# A nanobody on the YokE-like PH domain: substitutions at the binding loop

The target was a YokE-like PH domain-containing protein from Thermoprotei, and the sequence shown may be one domain of it. The binder was a nanobody, a single antibody domain. Every structure and every outcome described here was computed by prediction; none was measured in a laboratory. Residues are numbered sequentially along each chain shown, not by an antibody scheme.

Target sequence: MSIENYLMPGEEIQYKASNVEIGGSTYDLYVTNKRVVLFKARGLIFKRADLLAYRMSDIQNVTYREEGLVFKKGVLGIELAKARVEVKGKPDAIRGAYQVIMQFWGA

Starting binder: QVQLQESGGGLVQAGGSLRLSCAVSGSILIFDEFDWYRQAPGKQRELVASLLRDGSTNYADSVKGRFTITRDNAKNTVYLQMNSLKPEDTAVYYCHAVRAAGSNGDYWFFYWGQGTQVTVSS

Predicted structure:
Amino acid sequence: MSIENYLMPGEEIQYKASNVEIGGSTYDLYVTNKRVVLFKARGLIFKRADLLAYRMSDIQNVTYREEGLVFKKGVLGIELAKARVEVKGKPDAIRGAYQVIMQFWGA
Amino acid sequence: QVQLQESGGGLVQAGGSLRLSCAVSGSILIFDEFDWYRQAPGKQRELVASLLRDGSTNYADSVKGRFTITRDNAKNTVYLQMNSLKPEDTAVYYCHAVRAAGSNGDYWFFYWGQGTQVTVSS
Repeated sequence: MSIENYLMPGEEIQYKASNVEIGGSTYDLYVTNKRVVLFKARGLIFKRADLLAYRMSDIQNVTYREEGLVFKKGVLGIELAKARVEVKGKPDAIRGAYQVIMQFWGA
Repeated sequence: QVQLQESGGGLVQAGGSLRLSCAVSGSILIFDEFDWYRQAPGKQRELVASLLRDGSTNYADSVKGRFTITRDNAKNTVYLQMNSLKPEDTAVYYCHAVRAAGSNGDYWFFYWGQGTQVTVSS
């Protein structure tokens, strides 16, 4: 099961990062020209997937910070009307996601 | 910031040839993969050809033996040579590039050109 099955018409993938985390659960992060998408295919049977999708137009703010001392994590904050989501991973990977989001969110 | 710009599209008779160019505004050497996609009206965008950093290539079955992807590193340009063109090759052709990053190659940037129209008349 691949992310391509869940793309909207005219949606183009601009960035991917493997093995990011939300609340201890692991996802692949995609940034498209339209959305930020977190995708996890479940199990060996791949009969269903967890997909979290946030349209650029629904994001109220995006933040980047680092945490930790020796083994630092990047933290991407996605602020929505009634929620905040934090996506964690390797600093370079999360910073790349932030930079690409800023290109399409602020455009 | 890297940009991809296609050129070389146009109108051509069936059986003819065209060469598409994709100019890279920065160094072509940072990329792990170049691809050509095409999209006919009312259809999904489809992968046509790929060229990997190691020089290996892949082609869609519908174009194998007729199309060739190449690169010229000195000119920072990727090409698609299209021979024996058919009306079903009519589409907008897009240049696409992939840059893998991180110490384990575990995140990727993707770049799209704006597209160039190819029209093959019978």

In the starting model, the nanobody's third binding loop (CDR3) lay along a target strand, Q14 to S18, and reached a neighboring helix containing D92, A93, G96 and V100. Along the strand, the binder's D106, W108 and F110 made backbone-to-backbone hydrogen bonds with the target's S18, K16 and Q14. Their side chains had separate roles: D106 formed a salt bridge with K90, W108 lay against K16, and F110 covered I13 to K16. Between them, Y107 nestled among Y15, A17, D92 and A93, while F109 met Y15, G96 and V100. Two framework residues held the edge of the site. R45 formed a salt bridge with the target's E12, and W112 rested on E12 while its side chain hydrogen-bonded to the backbone of I13.

Each round below altered the best design so far.

## Round 1: D106L/Y107S/W108Y

Put simply, D106L/Y107S/W108Y was predicted to make this binder stick to the target much less tightly. The best design so far stayed as it was.

D106 had paired its charge with the target's K90, Y107 had filled the space around Y15, A17, D92 and A93, and W108 had covered K16. With all three replaced, the model gave no reliable placement, so no new contacts can be read. Leucine has no charge to offer K90, which may have contributed, but the three substitutions cannot be separated.

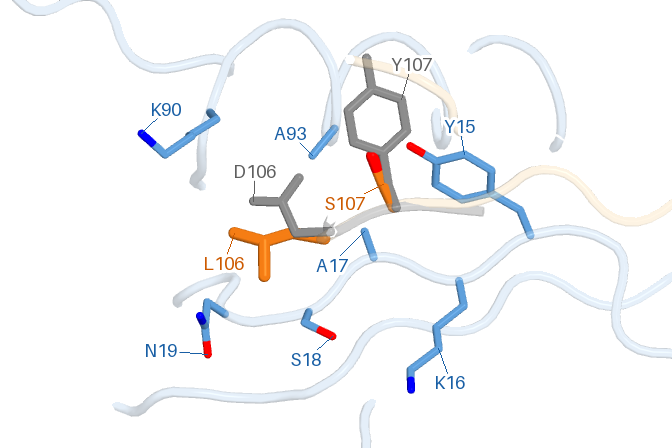
Close-up of Y107S and D106L, with the old side chains in gray, the new ones in orange and target residues Y15, K16, A17, S18, N19, K90 and A93 in blue. Here and below, any dashes link polar atoms that lie close in one sampled model; the text follows the consensus of the predictions, so the two can differ.

## Round 2: Y107W/W108F/F109V

Predicted affinity annotation (Y107W/W108F/F109V): a large decline from the best design so far, which was kept.

These neighbors sat at the center of the loop, with Y107 and F109 both touching Y15 on the target and W108 lying on K16. The altered loop could not be placed with confidence. Valine is smaller than phenylalanine and not aromatic, so it may have filled the space beside Y15, G96 and V100 poorly. That remains an inference, since tryptophan at 107 and phenylalanine at 108 changed at the same time.

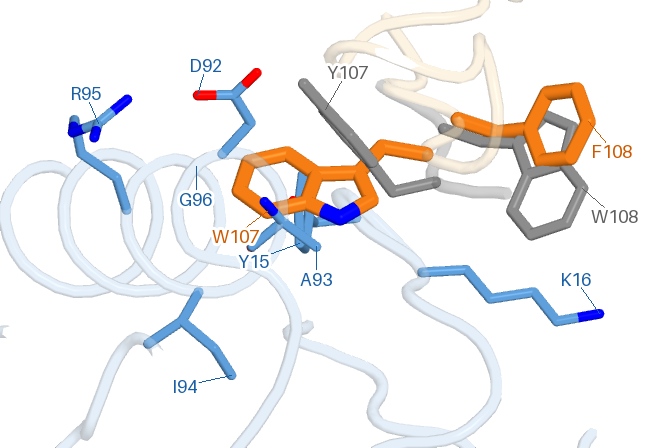
Close-up of Y107W and W108F, with the variant laid onto the earlier design's pose, near target residues Y15, K16, D92, A93, I94, R95 and G96.

## Round 3: N104D

One would expect the N104D variant, compared with the best design so far, to bind the target more tightly. It became the new best design, and D104 was carried forward.

N104 sat in CDR3 near the target's K90 with only a marginal contact. Aspartate is close to asparagine in size but carries a negative charge, and in the model it formed a salt bridge with K90. As this was the only substitution, the predicted gain belongs to it, and the new charge pairing is the likely reason.

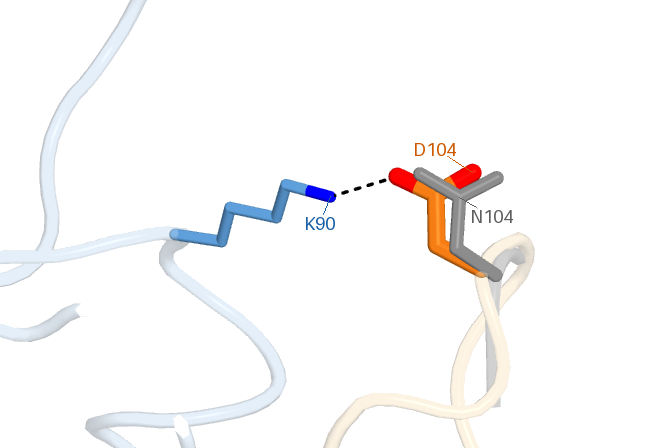
Close-up of N104D beside target residue K90.

## Round 4: D106N/Y107W/F109V

Modeling suggested that, upon D106N/Y107W/F109V, the binder lost a great deal of affinity for the target. The design carrying D104 was retained.

D106 had contributed a salt bridge to K90 as well as a backbone hydrogen bond to S18. Asparagine keeps a similar shape but loses the charge, which may have weakened the hold on K90. Y107W and F109V had also appeared together in round 2, again without a trustworthy pose, so either could have been responsible here.

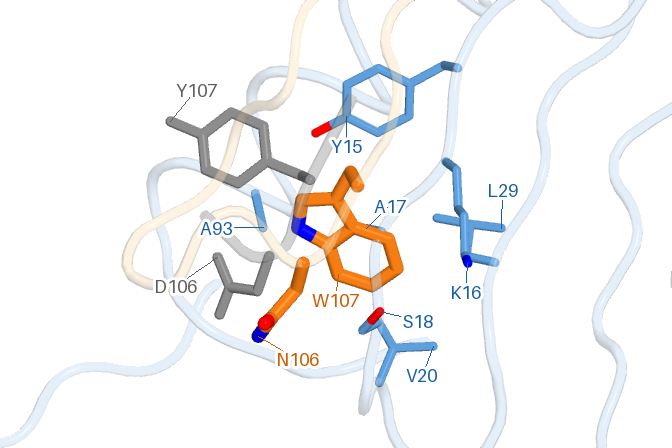
Close-up of Y107W and D106N, with the variant laid onto the earlier design's pose, near target residues Y15, K16, A17, S18, V20, L29 and A93.

## Round 5: E33R/W108E/F110H

The entry for E33R/W108E/F110H listed its predicted effect on binding as favorable. All three substitutions were carried forward.

E33, in the first binding loop (CDR1), touched no target residue steadily, and neither did R33. At 108, glutamate kept the backbone hydrogen bond with K16 and still lay against that residue. At 110, histidine kept the backbone bond with Q14 and the contact with I13 and Q14, but gave up phenylalanine's reach to Y15 and K16. A plausible contribution came from placing E108's negative charge beside the positive K16, though no variant isolated it.

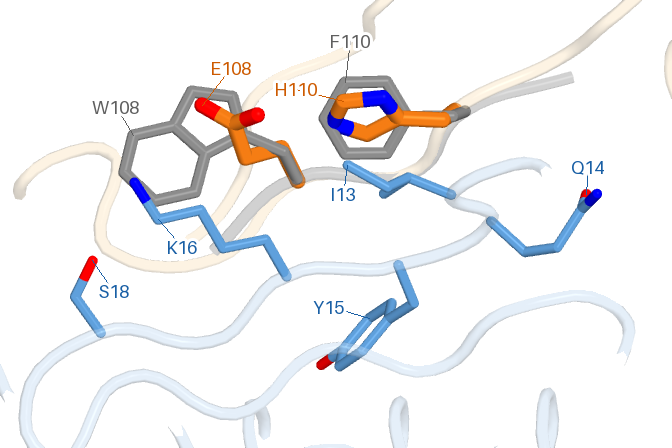
Close-up of F110H and W108E near target residues I13, Q14, Y15, K16 and S18.

## Round 6: L29S/G102N/F109Y

Put simply, L29S/G102N/F109Y was predicted to make this binder stick to the target less tightly. None of the three was kept.

Neither L29 in CDR1 nor G102 in CDR3 had a steady target contact, and their replacements had none either. Y109 stayed against Y15 and V100, just as F109 had, and D106 gained a contact with K90. The listed contacts therefore do not explain the decline.

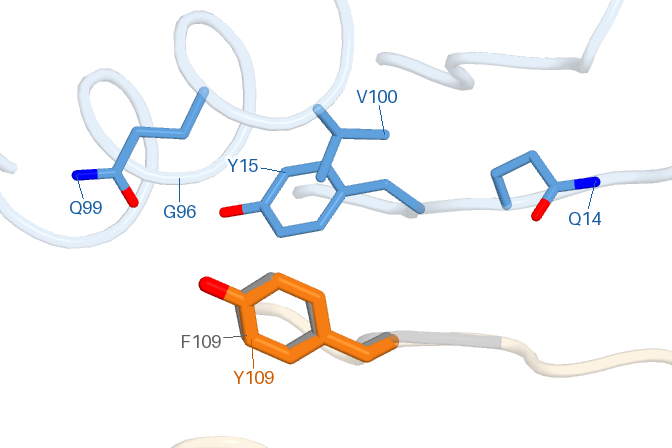
Close-up of F109Y near target residues Q14, Y15, G96, Q99 and V100, from the variant that also carried L29S and G102N.

## Round 7: G102N/D104N/F109Y

Predicted affinity annotation (G102N/D104N/F109Y): a decline from the best design so far, which again stood.

D104 had been paired with K90; N104 only grazed that lysine. Y109 kept its place against Y15 and V100, N102 touched nothing steadily, and D106 again settled against K90. The lost salt bridge is the visible deficit, but G102N was present in this round and the one before, so the decline cannot be pinned on position 104.

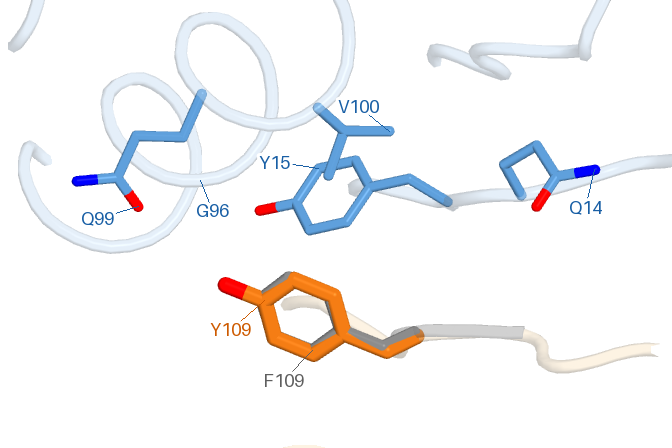
Close-up of F109Y near target residues Q14, Y15, G96, Q99 and V100, from the variant that also carried G102N and D104N.

## Round 8: Y107S/E108I/H110L

One would expect the Y107S/E108I/H110L variant, compared with the best design so far, to bind the target much more weakly. It was set aside.

The substitutions replaced the aromatic side chain among Y15, A17, D92 and A93, the acid beside K16, and the histidine over I13 and Q14. The binder's position could no longer be modeled reliably. Serine is far smaller than tyrosine and may have left the space around Y15 and A93 unfilled, although the other two changes may have mattered as much.

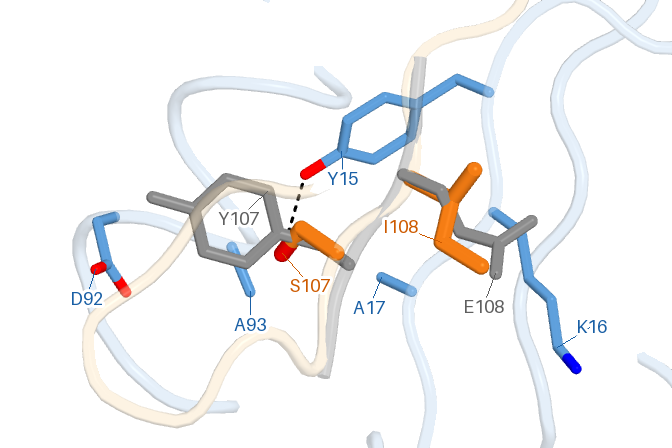
Close-up of Y107S and E108I near target residues Y15, K16, A17, D92 and A93.

## Round 9: D106Q/F109I/H110K

Modeling suggested that, upon D106Q/F109I/H110K, the binder lost much of its affinity for the target. The best design so far was unchanged.

D106 had bridged to K90, F109 had rested on Y15 and V100, and H110 had covered I13 and Q14. No dependable arrangement emerged for the replacements. Isoleucine is greasy like phenylalanine but lacks its flat aromatic ring, which may make it a poorer neighbor for Y15. The simultaneous changes on either side leave this untested.

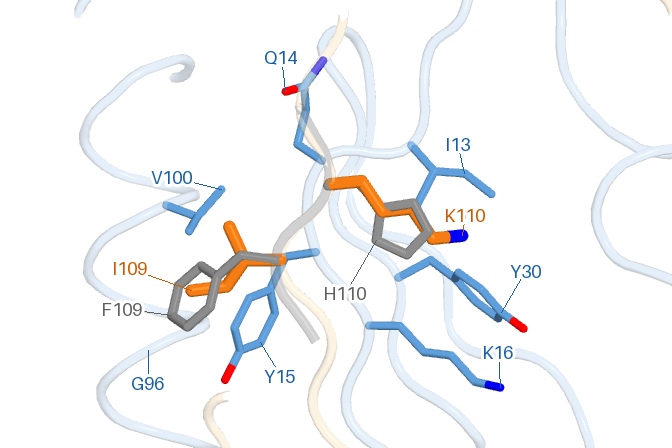
Close-up of F109I and H110K, with the variant laid onto the earlier design's pose, near target residues I13, Q14, Y15, K16, Y30, G96 and V100.

## Round 10: F109Y

The entry for F109Y listed its predicted effect on binding as null. F109 stayed in the best design so far.

Y109 touched the same target residues as F109, Y15 and V100. The two side chains share an aromatic ring and differ by one hydroxyl, which probably explains the similar result. This single substitution also clarified rounds 6 and 7: F109Y was unlikely to have caused those declines on its own, which turned attention to its companions, including the shared G102N.

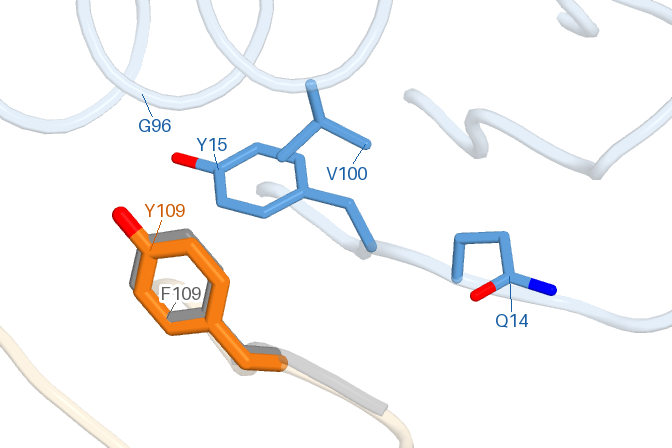
Close-up of F109Y alone near target residues Q14, Y15, G96 and V100.

## Round 11: D104Y/E108I/H110P

Put simply, D104Y/E108I/H110P was predicted to make this binder stick to the target far less tightly. The three were not adopted.

D104 had its salt bridge with K90, E108 lay on K16, and H110 joined its backbone to that of Q14. The variant had no credible pose from which to read replacement contacts. Proline restricts the backbone, a likely handicap at a position that bonds through its backbone, but the loss could also have come from either of the other changes.

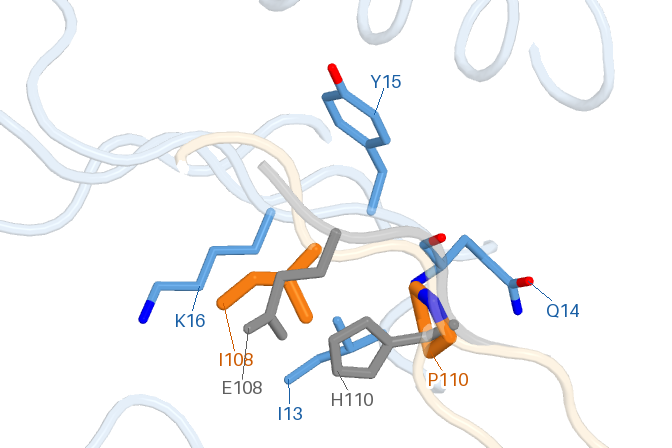
Close-up of H110P and E108I, with the variant laid onto the earlier design's pose, near target residues I13, Q14, Y15 and K16.

## Round 12: S103T/D104F/H110L

Predicted affinity annotation (S103T/D104F/H110L): a large decline from the best design so far, which was retained.

This time the contacts could be read. L110 kept H110's backbone bond with Q14, stayed on I13 and Q14, and added Y15; F109 also reached G96. In contrast, F104 made no steady contact where D104 had bridged to K90, and T103 lost S103's slight touch on the same lysine. A bulky, greasy side chain at 104 without a target partner may have been a burden. Extra contacts elsewhere did not rescue the variant.

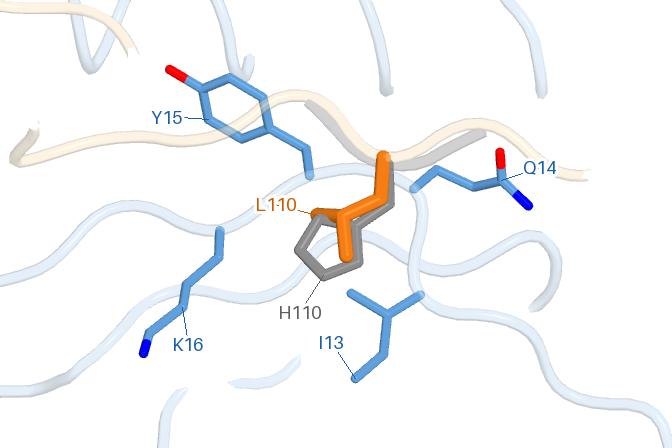
Close-up of H110L near target residues I13, Q14, Y15 and K16.

## Round 13: F34M

One would expect the F34M variant, compared with the best design so far, to bind the target just as tightly. F34 was kept.

Position 34 lies in CDR1, and neither phenylalanine nor methionine touched the target steadily. Both are sizeable, nonpolar side chains, so the exchange probably disturbed little.

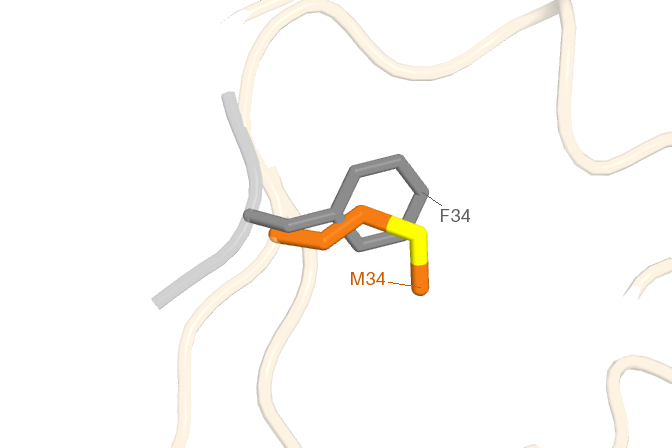
Close-up of F34M, where no target residue is close enough to be drawn.

## Round 14: S103T/D106Y/Y107F

Modeling suggested that, upon S103T/D106Y/Y107F, the binder retained its affinity for the target. The best design so far stayed in place.

Y106 gave up D106's salt bridge with K90 but kept the backbone bond with S18. It also lay against K90, D92 and A93 and hydrogen-bonded to D92, contacts that may have compensated for the lost charge pair. F107 held Y107's position among Y15, A17, D92 and A93, while T103 lost a slight contact with K90. The result describes the set, not each member.

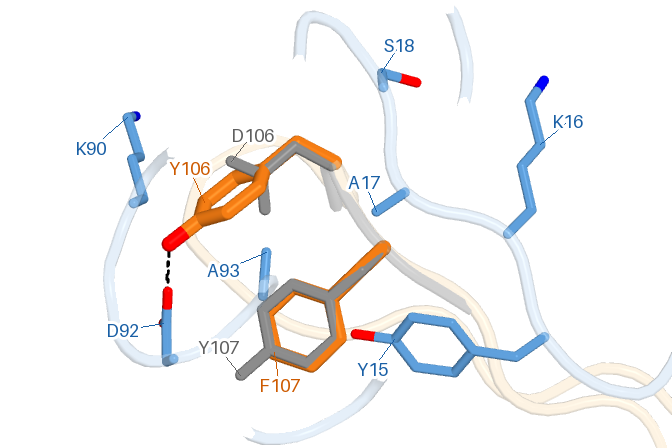
Close-up of Y107F and D106Y near target residues Y15, K16, A17, S18, K90, D92 and A93.

## Round 15: D106I/E108T/F109R

The entry for D106I/E108T/F109R listed its predicted effect on binding as strongly unfavorable. No change was carried forward.

D106 and E108 had set negative charges near K90 and K16, and F109 had placed a ring against Y15 and V100. Once they were replaced, the model lost a convincing pose. Arginine is long and charged, and probably a poor substitute for an aromatic ring beside V100. Removing both acids may have done equal harm.

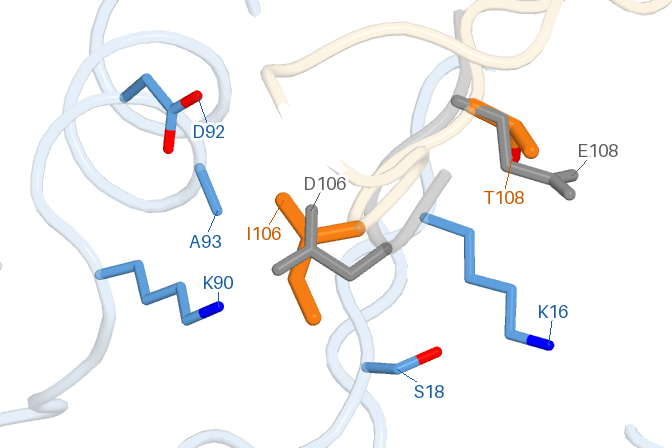
Close-up of D106I and E108T near target residues K16, S18, K90, D92 and A93.

## Round 16: E108F

Put simply, E108F was predicted to make this binder stick to the target much less tightly. E108 remained.

Here nothing else changed, so the predicted loss belongs to this position. E108 had lain against K16 while its backbone bonded with the same residue. With F108, neither contact could be confirmed, because the pose was unreliable. Losing a negative charge beside a lysine is a reasonable explanation, although the starting design had accommodated an uncharged tryptophan there, with different neighbors.

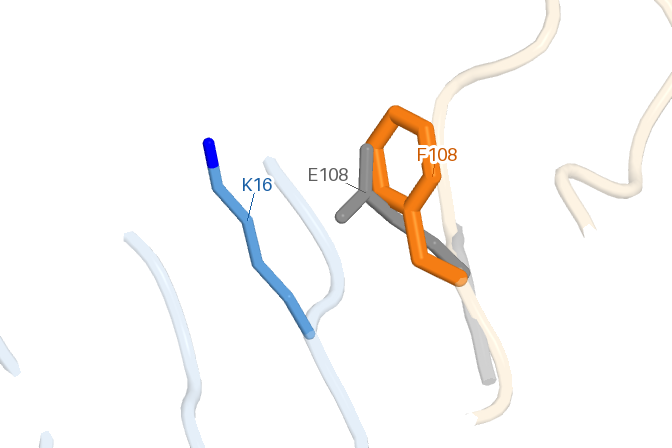
Close-up of E108F near target residue K16.

## Round 17: D104E/E108K/F109E

Predicted affinity annotation (D104E/E108K/F109E): a large decline from the best design so far, which was left unaltered.

D104E preserved the negative charge near K90 but lengthened the side chain. E108K reversed the charge beside K16, and F109E put an acid where a ring had met Y15 and V100. No secure placement resulted. Lysine facing lysine should repel, a likely problem at 108, but the trio gives no separate verdict on glutamate at 104.

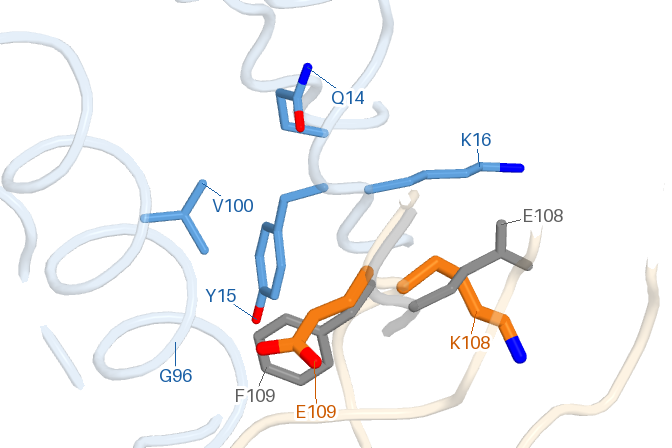
Close-up of F109E and E108K, with the variant laid onto the earlier design's pose, near target residues Q14, Y15, K16, G96 and V100.

## Round 18: A101G/D104N/F109Y

One would expect the A101G/D104N/F109Y variant, compared with the best design so far, to bind the target more tightly. It became the new best design, carrying G101, N104 and Y109 forward.

Position 101 made no steady target contact before or after. N104 lost D104's salt bridge with K90, Y109 remained on Y15 and V100, and D106 gained a contact with K90. That gain had also accompanied the declines in rounds 6 and 7, so it does not explain the improvement. Glycine may have given the loop useful freedom, but A101G was never tested alone.

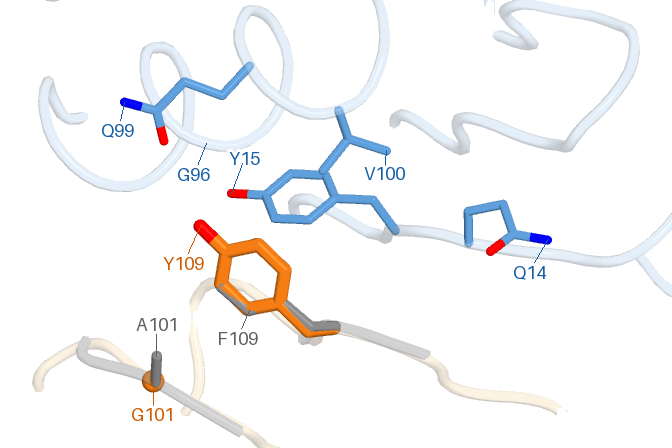
Close-up of F109Y and A101G near target residues Q14, Y15, G96, Q99 and V100.

## Round 19: Y109T

Modeling suggested that, upon Y109T, the binder lost a great deal of affinity for the target. Y109 was kept.

Y109 had rested on Y15 and V100; T109 made only faint contact with Q14 and Y15. A new hydrogen bond from the binder's Y37 to the target's E4 did not offset the loss. Threonine is small and has no ring, so it probably left this part of the interface underfilled.

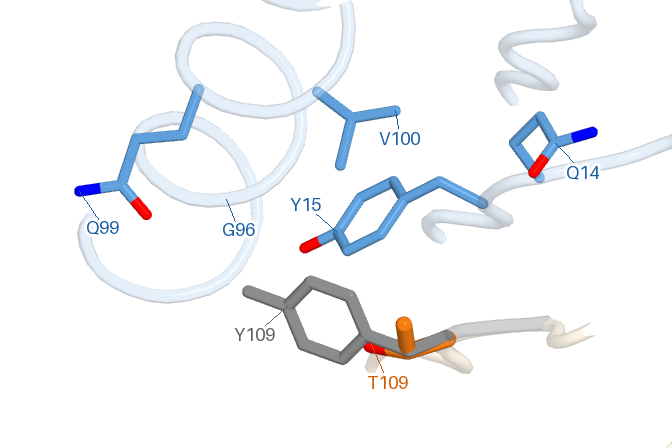
Close-up of Y109T near target residues Q14, Y15, G96, Q99 and V100.

## The resulting design

The round 18 design was the best overall, and was predicted to bind far more tightly than the starting nanobody. It differed from the start by E33R, A101G, W108E, F109Y and F110H; position 104 had returned to asparagine.

Final binder: QVQLQESGGGLVQAGGSLRLSCAVSGSILIFDRFDWYRQAPGKQRELVASLLRDGSTNYADSVKGRFTITRDNAKNTVYLQMNSLKPEDTAVYYCHAVRAGGSNGDYEYHYWGQGTQVTVSS

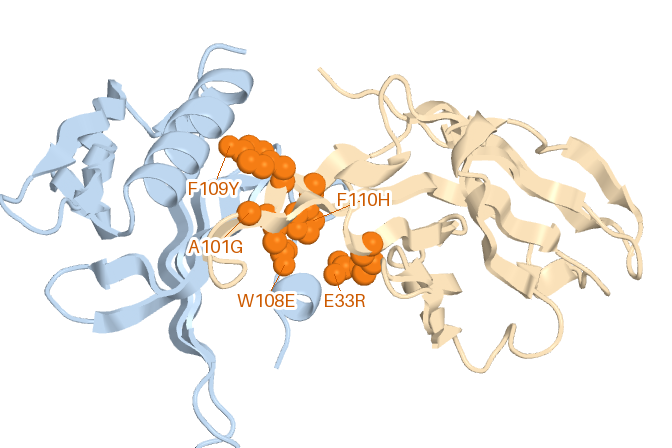
The whole final complex, with the target in pale blue, the binder in pale orange and the side chains that differ from the start as orange spheres.

## What this target wants from a binder

The predictions favor a CDR3 that runs along the target's Q14 to S18 strand, with 106, 108 and 110 bonding through their backbones and 107 and 109 supplying aromatic rings. At 109, phenylalanine and tyrosine were interchangeable when tested alone, whereas threonine alone was costly. Valine, isoleucine, arginine and glutamate appeared there only in combinations that fared badly. At 107, tyrosine served throughout and phenylalanine was tolerated within a set; serine and tryptophan are best avoided, though neither was isolated.

Near the target's lysines, acids looked useful. Glutamate at 108 suited K16, and phenylalanine in its place was clearly unfavorable. Aspartate at 106 paired with K90, although tyrosine could apparently substitute by making other contacts. At 104, aspartate helped the starting design, yet asparagine sat in the final one, so that charge was helpful in one setting but not essential. Large aromatic side chains at 104 appeared only in failing sets.

At 110, histidine belonged to an improving set, while leucine, lysine and proline belonged to failing ones. Leucine's case shows that more contacts need not mean better predicted binding. The framework residues R45 and W112, which hold E12 and I13, were never varied and are sensible to preserve.

Positions away from the target deserve care too. Glycine at 101 accompanied a gain and asparagine at 102 accompanied two declines, but neither effect was isolated.